Side-chain changes in a minibinder against the acetolactate synthase small subunit

The surface this binder covers is the exposed edge of a beta strand, the helix beside it and part of a second strand. It belongs to the small subunit of bacterial acetolactate synthase, and the 78-residue minibinder meets it mainly with its first helix and third strand. Every structure and binding verdict here comes from prediction, not measurement.

The target sequence is: MRHTLSILVKNEAGVLSSISGLFSGRGYNIESLTVAPTIDNAFSRITIVTTGDNAVIEQISKQLNRLINTIKVVELSGDDCIDRELILCKVTAKDEDRSEILRIAEIFHAQIIDVSPKTYTIEAIGDNRQITSLIELLRPIGIKEIVRSGKVAISRENQFISLNQKLGIGATDK

The starting binder is: GEPSFDPVKGGKLEIKKSKDSAFIEYRYDIPKSGVNPTKELDRFPKFLDQFDSELLAFFIVYHPDEAVMTADLKLKHN

Co-folded model of the target and the binder:
Amino acid sequence: MRHTLSILVKNEAGVLSSISGLFSGRGYNIESLTVAPTIDNAFSRITIVTTGDNAVIEQISKQLNRLINTIKVVELSGDDCIDRELILCKVTAKDEDRSEILRIAEIFHAQIIDVSPKTYTIEAIGDNRQITSLIELLRPIGIKEIVRSGKVAISRENQFISLNQKLGIGATDK
Amino acid sequence: GEPSFDPVKGGKLEIKKSKDSAFIEYRYDIPKSGVNPTKELDRFPKFLDQFDSELLAFFIVYHPDEAVMTADLKLKHN
Repeated sequence: MRHTLSILVKNEAGVLSSISGLFSGRGYNIESLTVAPTIDNAFSRITIVTTGDNAVIEQISKQLNRLINTIKVVELSGDDCIDRELILCKVTAKDEDRSEILRIAEIFHAQIIDVSPKTYTIEAIGDNRQITSLIELLRPIGIKEIVRSGKVAISRENQFISLNQKLGIGATDK
Repeated sequence: GEPSFDPVKGGKLEIKKSKDSAFIEYRYDIPKSGVNPTKELDRFPKFLDQFDSELLAFFIVYHPDEAVMTADLKLKHN
């Protein structure tokens, strides 16, 4: 079962290695992991997509909360969050394929961001289903290189309120 | 010392470094390398810690037959 964890951390040296080491040292599965600072550069948001049952996710969350730099750990459900992944995909652009590449990009609202004599590079942003479908359509044409950002996810407003009530910190609901 | 990292057999490490920044990409084949992806998840972040830097972005994605890790670093000046 696929789970998305959103982790707020202090943006200090060693925080990435502490979190990645927790997963590697205990053999937890990672599908993707992304890190970037928040609007307050003292803090970073980490988005992890992992697989496991609910017991494994509870164990992961407990262990993450024990790390000294962890501020908050939240599991995001599909209906309670907005999620996206960016890909950059370099495809072989044979003369017979160029019209097809352009049509696929248009269907997925992707952009061709680089053109050379032998390749097109496609930028796309979407959810897992859209990105997976796009990759499968480009694969027969020939993918020379692909880079994926991994999923980023943000909770909808109500998820924040529920977590605050559970923790008793900053309860803002009447 | 200087940051160092030994890619697994068949792995590729690219570093684009300027005065103020470094972009680092590490790719390796999961089936061919015989390397457990979780082991590289331990090694590569430790390599990034060797830079005197602020982490601006980090991505790790496992594709069916390839793992890709990328980092964007803001380098600190002496």

Each mutant is compared with the baseline, the best design so far. All changes are in the binder.

Is L41→A + F59→Y likely to make the binder stickier? In the helix, L41 rests against target S20, S24 and I30, while F59 in the strand lies on target T34 and S149. No, the mutant is predicted to be less sticky. It has no reliable bound arrangement. Alanine shortens a packing side chain and tyrosine adds a hydroxyl, and either could be responsible.

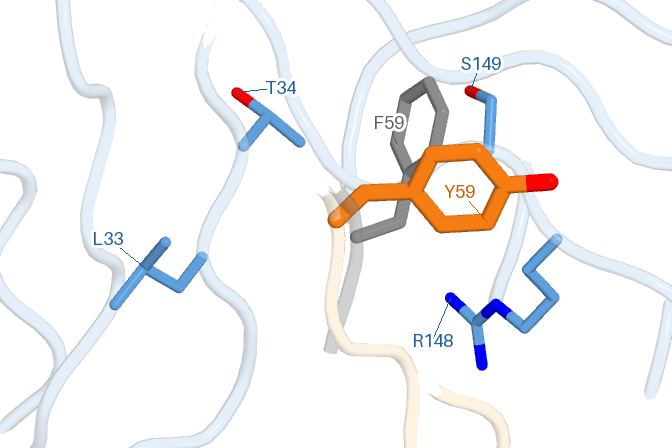
F59→Y is shown with the old side chain in gray, the new one in orange and target L33, T34, R148 and S149 in blue. The close-ups each come from a single predicted structure, whose polar contacts are dashed; a bond that most other predictions lack is treated as absent in the text.

Is the binder improved by F59→Q alone, which replaces that same ring over target T34 and S149? It appears not; predicted binding worsens. The mutant cannot be placed with confidence, but a long, flexible amide may be a poor substitute for the ring in this setting.

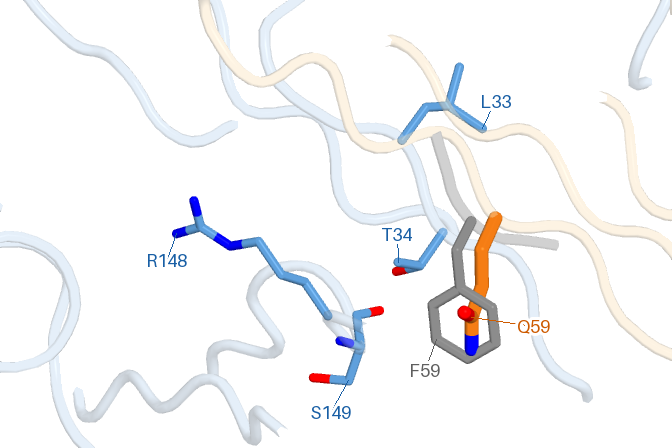
F59→Q is shown beside target L33, T34, R148 and S149.

Binder Y62 leans on target I30 and E31 and shares a backbone hydrogen bond with E31. Does Y62→F leave binding better or worse? Neither; computed binding looks about equal, and the baseline stays. Phenylalanine keeps the backbone bond and the I30 contact, though not the packing against E31, so the hydroxyl seems to contribute little.

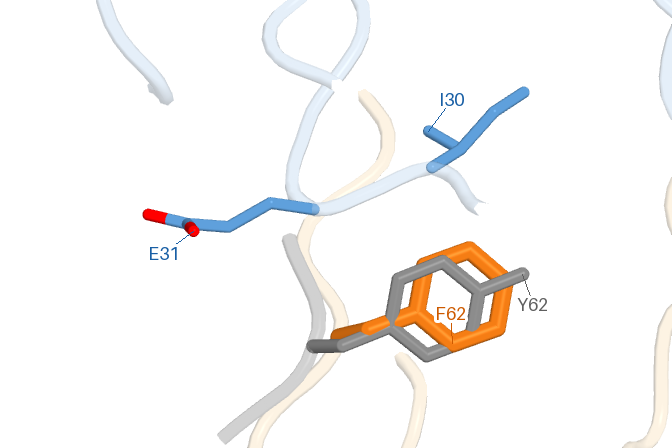
Y62→F is shown beside target I30 and E31.

Is I60→F likely to make the binder stickier? The isoleucine touches target L33 and pairs with its backbone. Yes, the mutant is predicted to be stickier, and it becomes the baseline. F60 keeps both interactions and also reaches target I30 and S32, while binder Y62 loses its contact with I30. The broader ring probably covers this partly hydrophobic strand edge more fully.

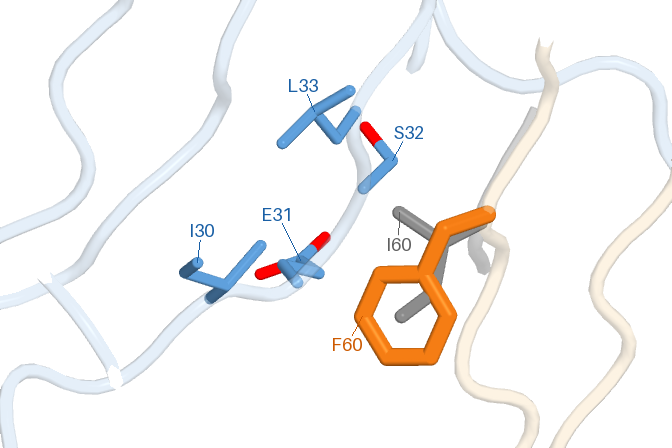
I60→F is shown against target I30, E31, S32 and L33.

Binder F58 nestles among target L16, L33 and V35 and pairs with the V35 backbone, while F60 covers target I30, S32 and L33. Is the binder improved by F58→I + F60→V? It appears not; predicted binding worsens sharply. No dependable complex emerges. Both replacements suit a strand, so the likelier problem is that they are too small to cover what the rings cover.

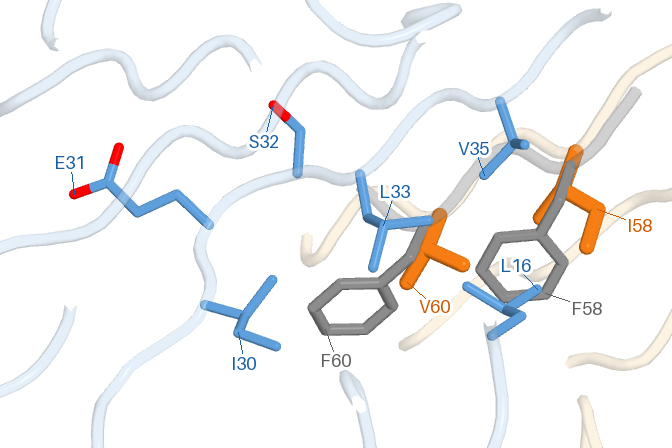
F58→I + F60→V is shown with target L16, I30, L33 and V35.

Does P45→N + F60→I leave binding better or worse? P45 sits against L16 and S17 of the target helix, and F60 spans target I30, S32 and L33. Much worse, by prediction, and the binder's placement is uncertain. Restoring isoleucine undoes an earlier gain, and a polar amide near target L16 may add to the cost.

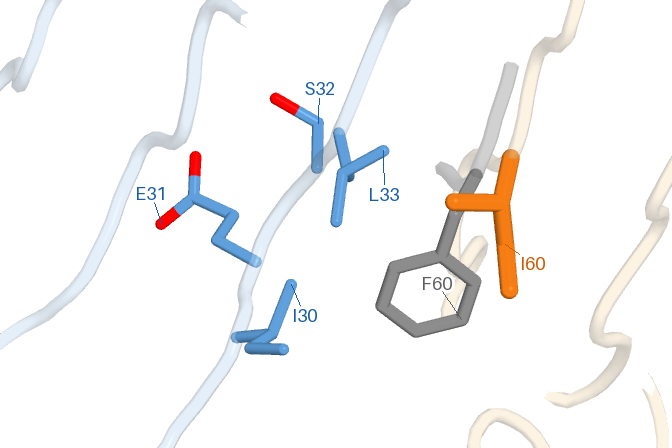
F60→I is shown against target I30, E31, S32 and L33.

In the baseline, binder L41 touches target S20 and I30, and F58 touches target L16, L33 and V35. Is L41→M + F58→S likely to make the binder stickier? No, it is expected to be far less sticky. There is no trustworthy model of the new contacts. A small, polar serine facing three hydrophobic residues is the stronger suspect, although the methionine is not tested alone.

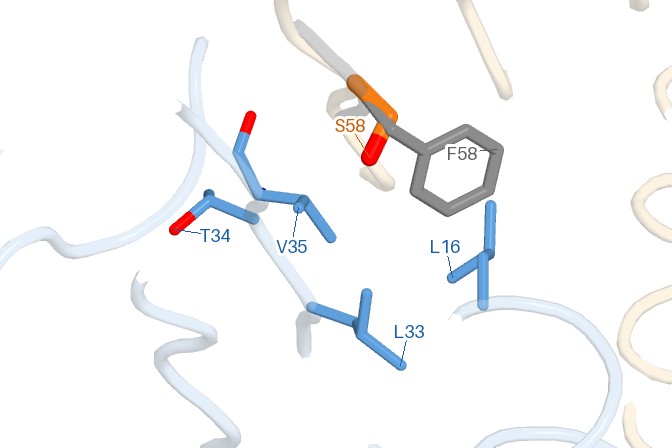
F58→S is shown near target L16, L33, T34 and V35, with the mutant laid onto the earlier design's pose.

Is the binder improved by F58→V + H63→E? F58 fills the patch of target L16, L33 and V35, whereas H63 only grazes target I146 and R148. It appears not; modelled binding worsens. Glutamate could in principle pair with R148, but no reliable structure shows this. Valine is probably too short for the patch, though the two effects cannot be separated.

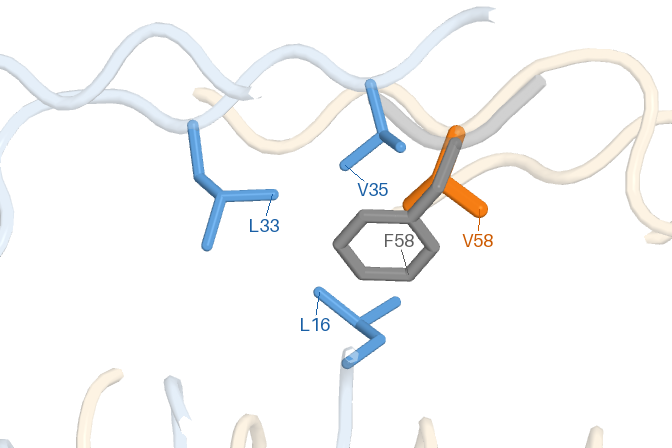
F58→V is shown beside target L16, L33 and V35.

Binder D42 brushes target G21 and S24, and F59 lies on target T34 and S149. Does D42→A + F59→N leave binding better or worse? Better, by prediction, and both changes join the baseline. A42 lightly meets target S20, G21 and S24, N59 skims target L33, T34 and S149, and binder L55 loses its contact with target L16. These contacts do not explain the gain. Alanine may help by favoring the helix and removing a charge from the interface, but neither change is isolated.

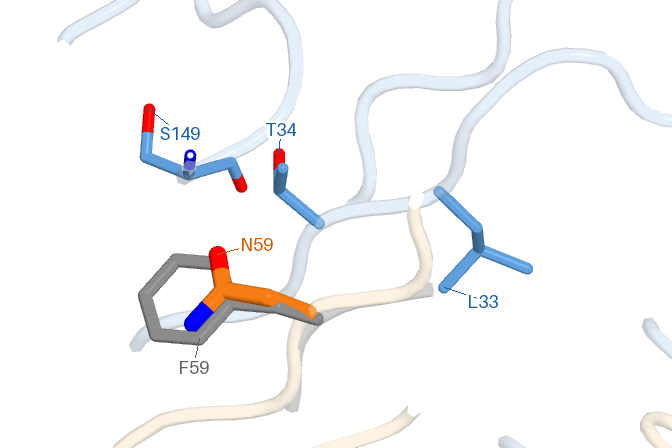
F59→N is shown beside target L33, T34 and S149.

Is K46→A + F58→I likely to make the binder stickier? K46 hardly reaches target S17, while F58 contacts target L16, L33 and V35. No, it is predicted to be much less sticky. A46 remains marginal, and I58 only grazes target L16, V35, A36 and P37, without the backbone bond to V35. Binder R27 gains a salt bridge to target E145 and Y62 regains target I30, yet these apparently cannot offset the loosened strand.

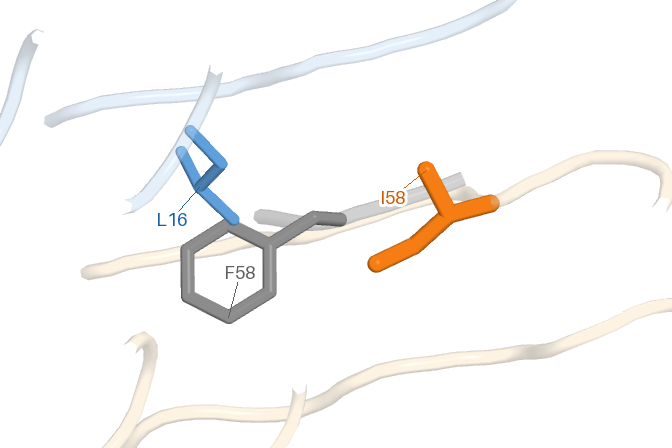
F58→I is shown near target L16, with the old binder laid onto the new pose.

Binder F60 covers target I30, S32 and L33, and Y62 rests on target E31. Is the binder improved by F60→W + Y62→H? It appears not; predicted binding worsens. W60 keeps the old contacts and adds E31, H62 still meets E31, and both backbone bonds survive. The contacts offer no clear cause, and they show that touching more residues need not mean a better fit.

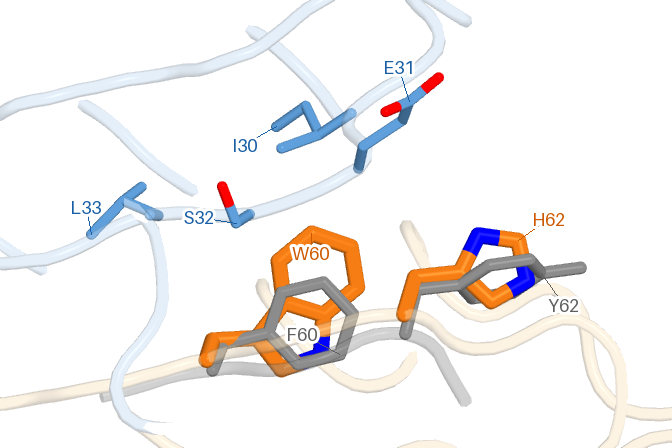
F60→W + Y62→H is shown against target I30, E31, S32 and L33.

Does T38→H + Y62→V leave binding better or worse? T38 lies against F23 and S24 of the target helix, and Y62 touches target E31 and pairs with its backbone. Better, as computed, so both changes are carried forward. H38 hydrogen-bonds to the backbone of target Y28 and I30 and presses against I30, which binder L41 gives up. V62 keeps both interactions with E31. The new bonds to the target loop may help, as may valine's preference for strands.

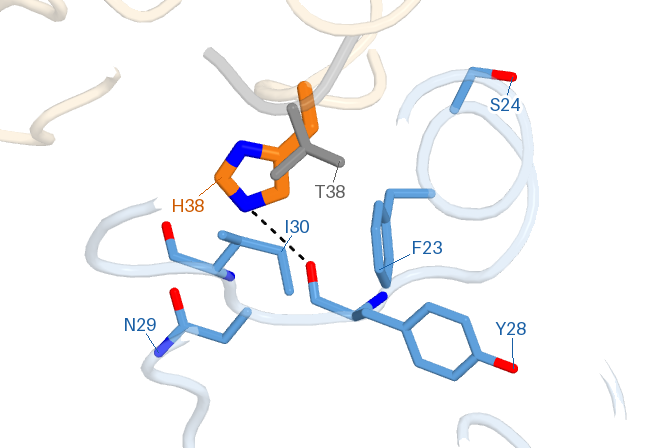
T38→H is shown with target F23, S24, Y28, N29 and I30.

Binder H38 now bonds to the target loop at Y28 and I30, and P45 touches target L16 and S17. Is H38→T + P45→A likely to make the binder stickier? Yes, it is predicted to be stickier, and this becomes the baseline. T38 contacts target F23, S24 and I30 and bonds to the I30 backbone, while A45 keeps proline's partners. Elsewhere, binder A42 settles against target S20, E54 gains a hydrogen bond to target N11, and L41 loses its backbone bond to S20. Histidine is evidently not essential. Removing a proline may let the helix sit better, though that change is not tested alone.

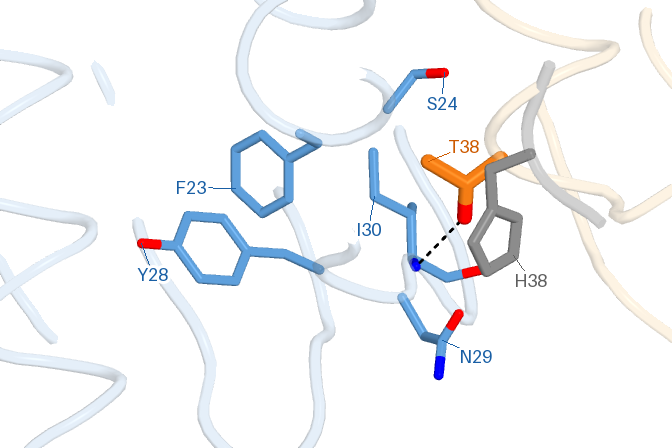
H38→T is shown with target F23, S24, Y28, N29 and I30.

Is the binder improved by A42→L + F58→M? A42 touches target S20, and F58 sits among target L16, L33 and V35. It appears not; predicted binding hardly changes, and the baseline stays. L42 reaches target S17, S20 and G21, while M58 loses L33 but keeps L16, V35 and the backbone bond. Binder A45 and D49 gain hydrogen bonds to target S17 and G14, respectively. Long, hydrophobic methionine may stand in for the ring, or the added helix contacts may mask a loss.

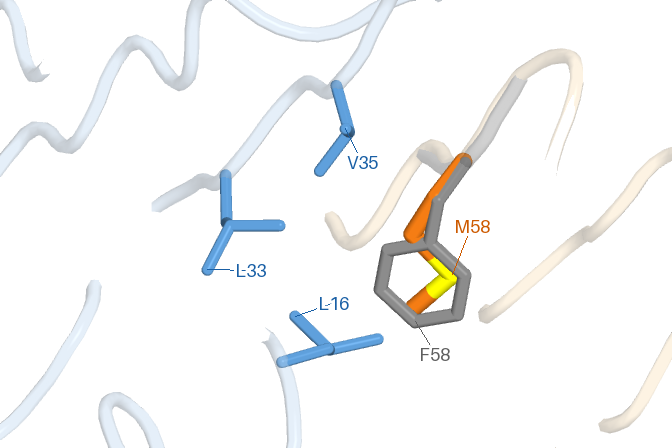
F58→M is shown beside target L16, L33 and V35.

In the baseline, binder R27 only skirts target E145 and V147, and K46 grazes target S17. Does R27→L + K46→I leave binding better or worse? Neither; modelled binding looks about equal, and the changes are not kept. L27 has no consistent partner on the target, and I46 is still at the fringe of S17. Neither positive charge seems important here.

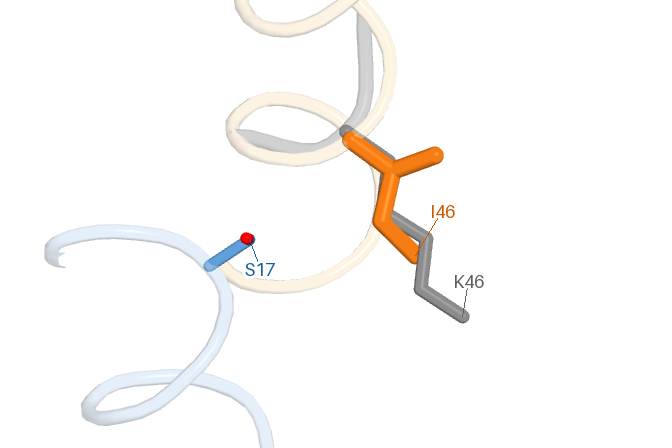
K46→I is shown near target S17.

Is K39→Y likely to make the binder stickier, given that the lysine has only glancing contact with target S24? No, predicted binding is essentially unchanged, and the baseline stays. Tyrosine meets S24 just as lightly, which suggests that this position lies at the rim of the interface.

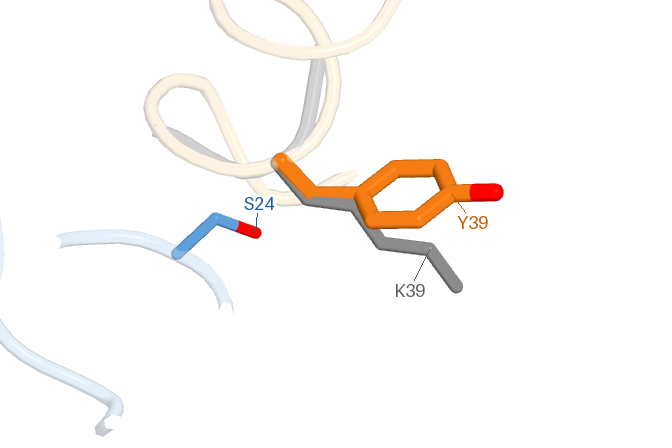
K39→Y is shown near target S24.

Binder A42 rests on target S20, and F58 on target L16, L33 and V35. Is the binder improved by A42→V + F58→R? It appears not; predicted binding worsens greatly. V42 still touches S20, and R58 keeps L16, V35 and the backbone bond but loses L33. Binder R27 gains a salt bridge to target E145 and a bond to the backbone of target I146, but binder E25 comes near the like-charged E145 and E54 loses its bond to target N11. Placing a charge on the hydrophobic patch is the likeliest cause, though valine's poor fit to helices may contribute.

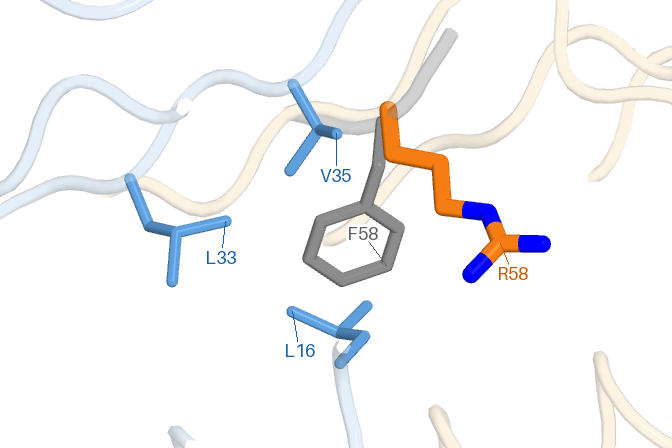
F58→R is shown beside target L16, L33 and V35.

The best design overall carries D42→A + P45→A + F59→N + I60→F + Y62→V and is predicted to bind far better than the start, with a confidently modelled interface. Its sequence is: GEPSFDPVKGGKLEIKKSKDSAFIEYRYDIPKSGVNPTKELARFAKFLDQFDSELLAFNFVVHPDEAVMTADLKLKHN

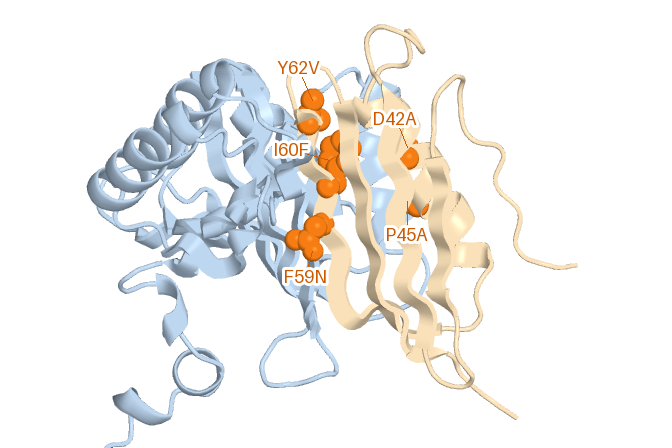
The whole final complex is shown with the target in pale blue, the binder in pale orange and the side chains that differ from the start as orange spheres.

What the predictions favor for this target is a binder strand whose positions 58, 60 and 62 pair with the backbone of target V35, L33 and E31. Position 58 does best with a large hydrophobic side chain over target L16, L33 and V35: phenylalanine, or possibly methionine. Position 60 favors phenylalanine over isoleucine, while position 62 needs no ring and accepts valine. Position 59 is less clear, since glutamine hurts alone but asparagine appears in an improved pair. On either side, binder L55 meets target V35, and V61 and H63 meet target R148.

On the binder helix, the favored design has threonine at 38, leucine at 41 and alanine at 42 and 45, giving an uncharged face against the target helix. Binder D49 and E54 add hydrogen bonds to target S17 and N11, while the changes tried at 27, 39 and 46 offer no gain. The predictions argue against short or charged residues at 58 and smaller branched residues at 60, and give no support for tryptophan at 60, although most of this evidence comes from paired changes.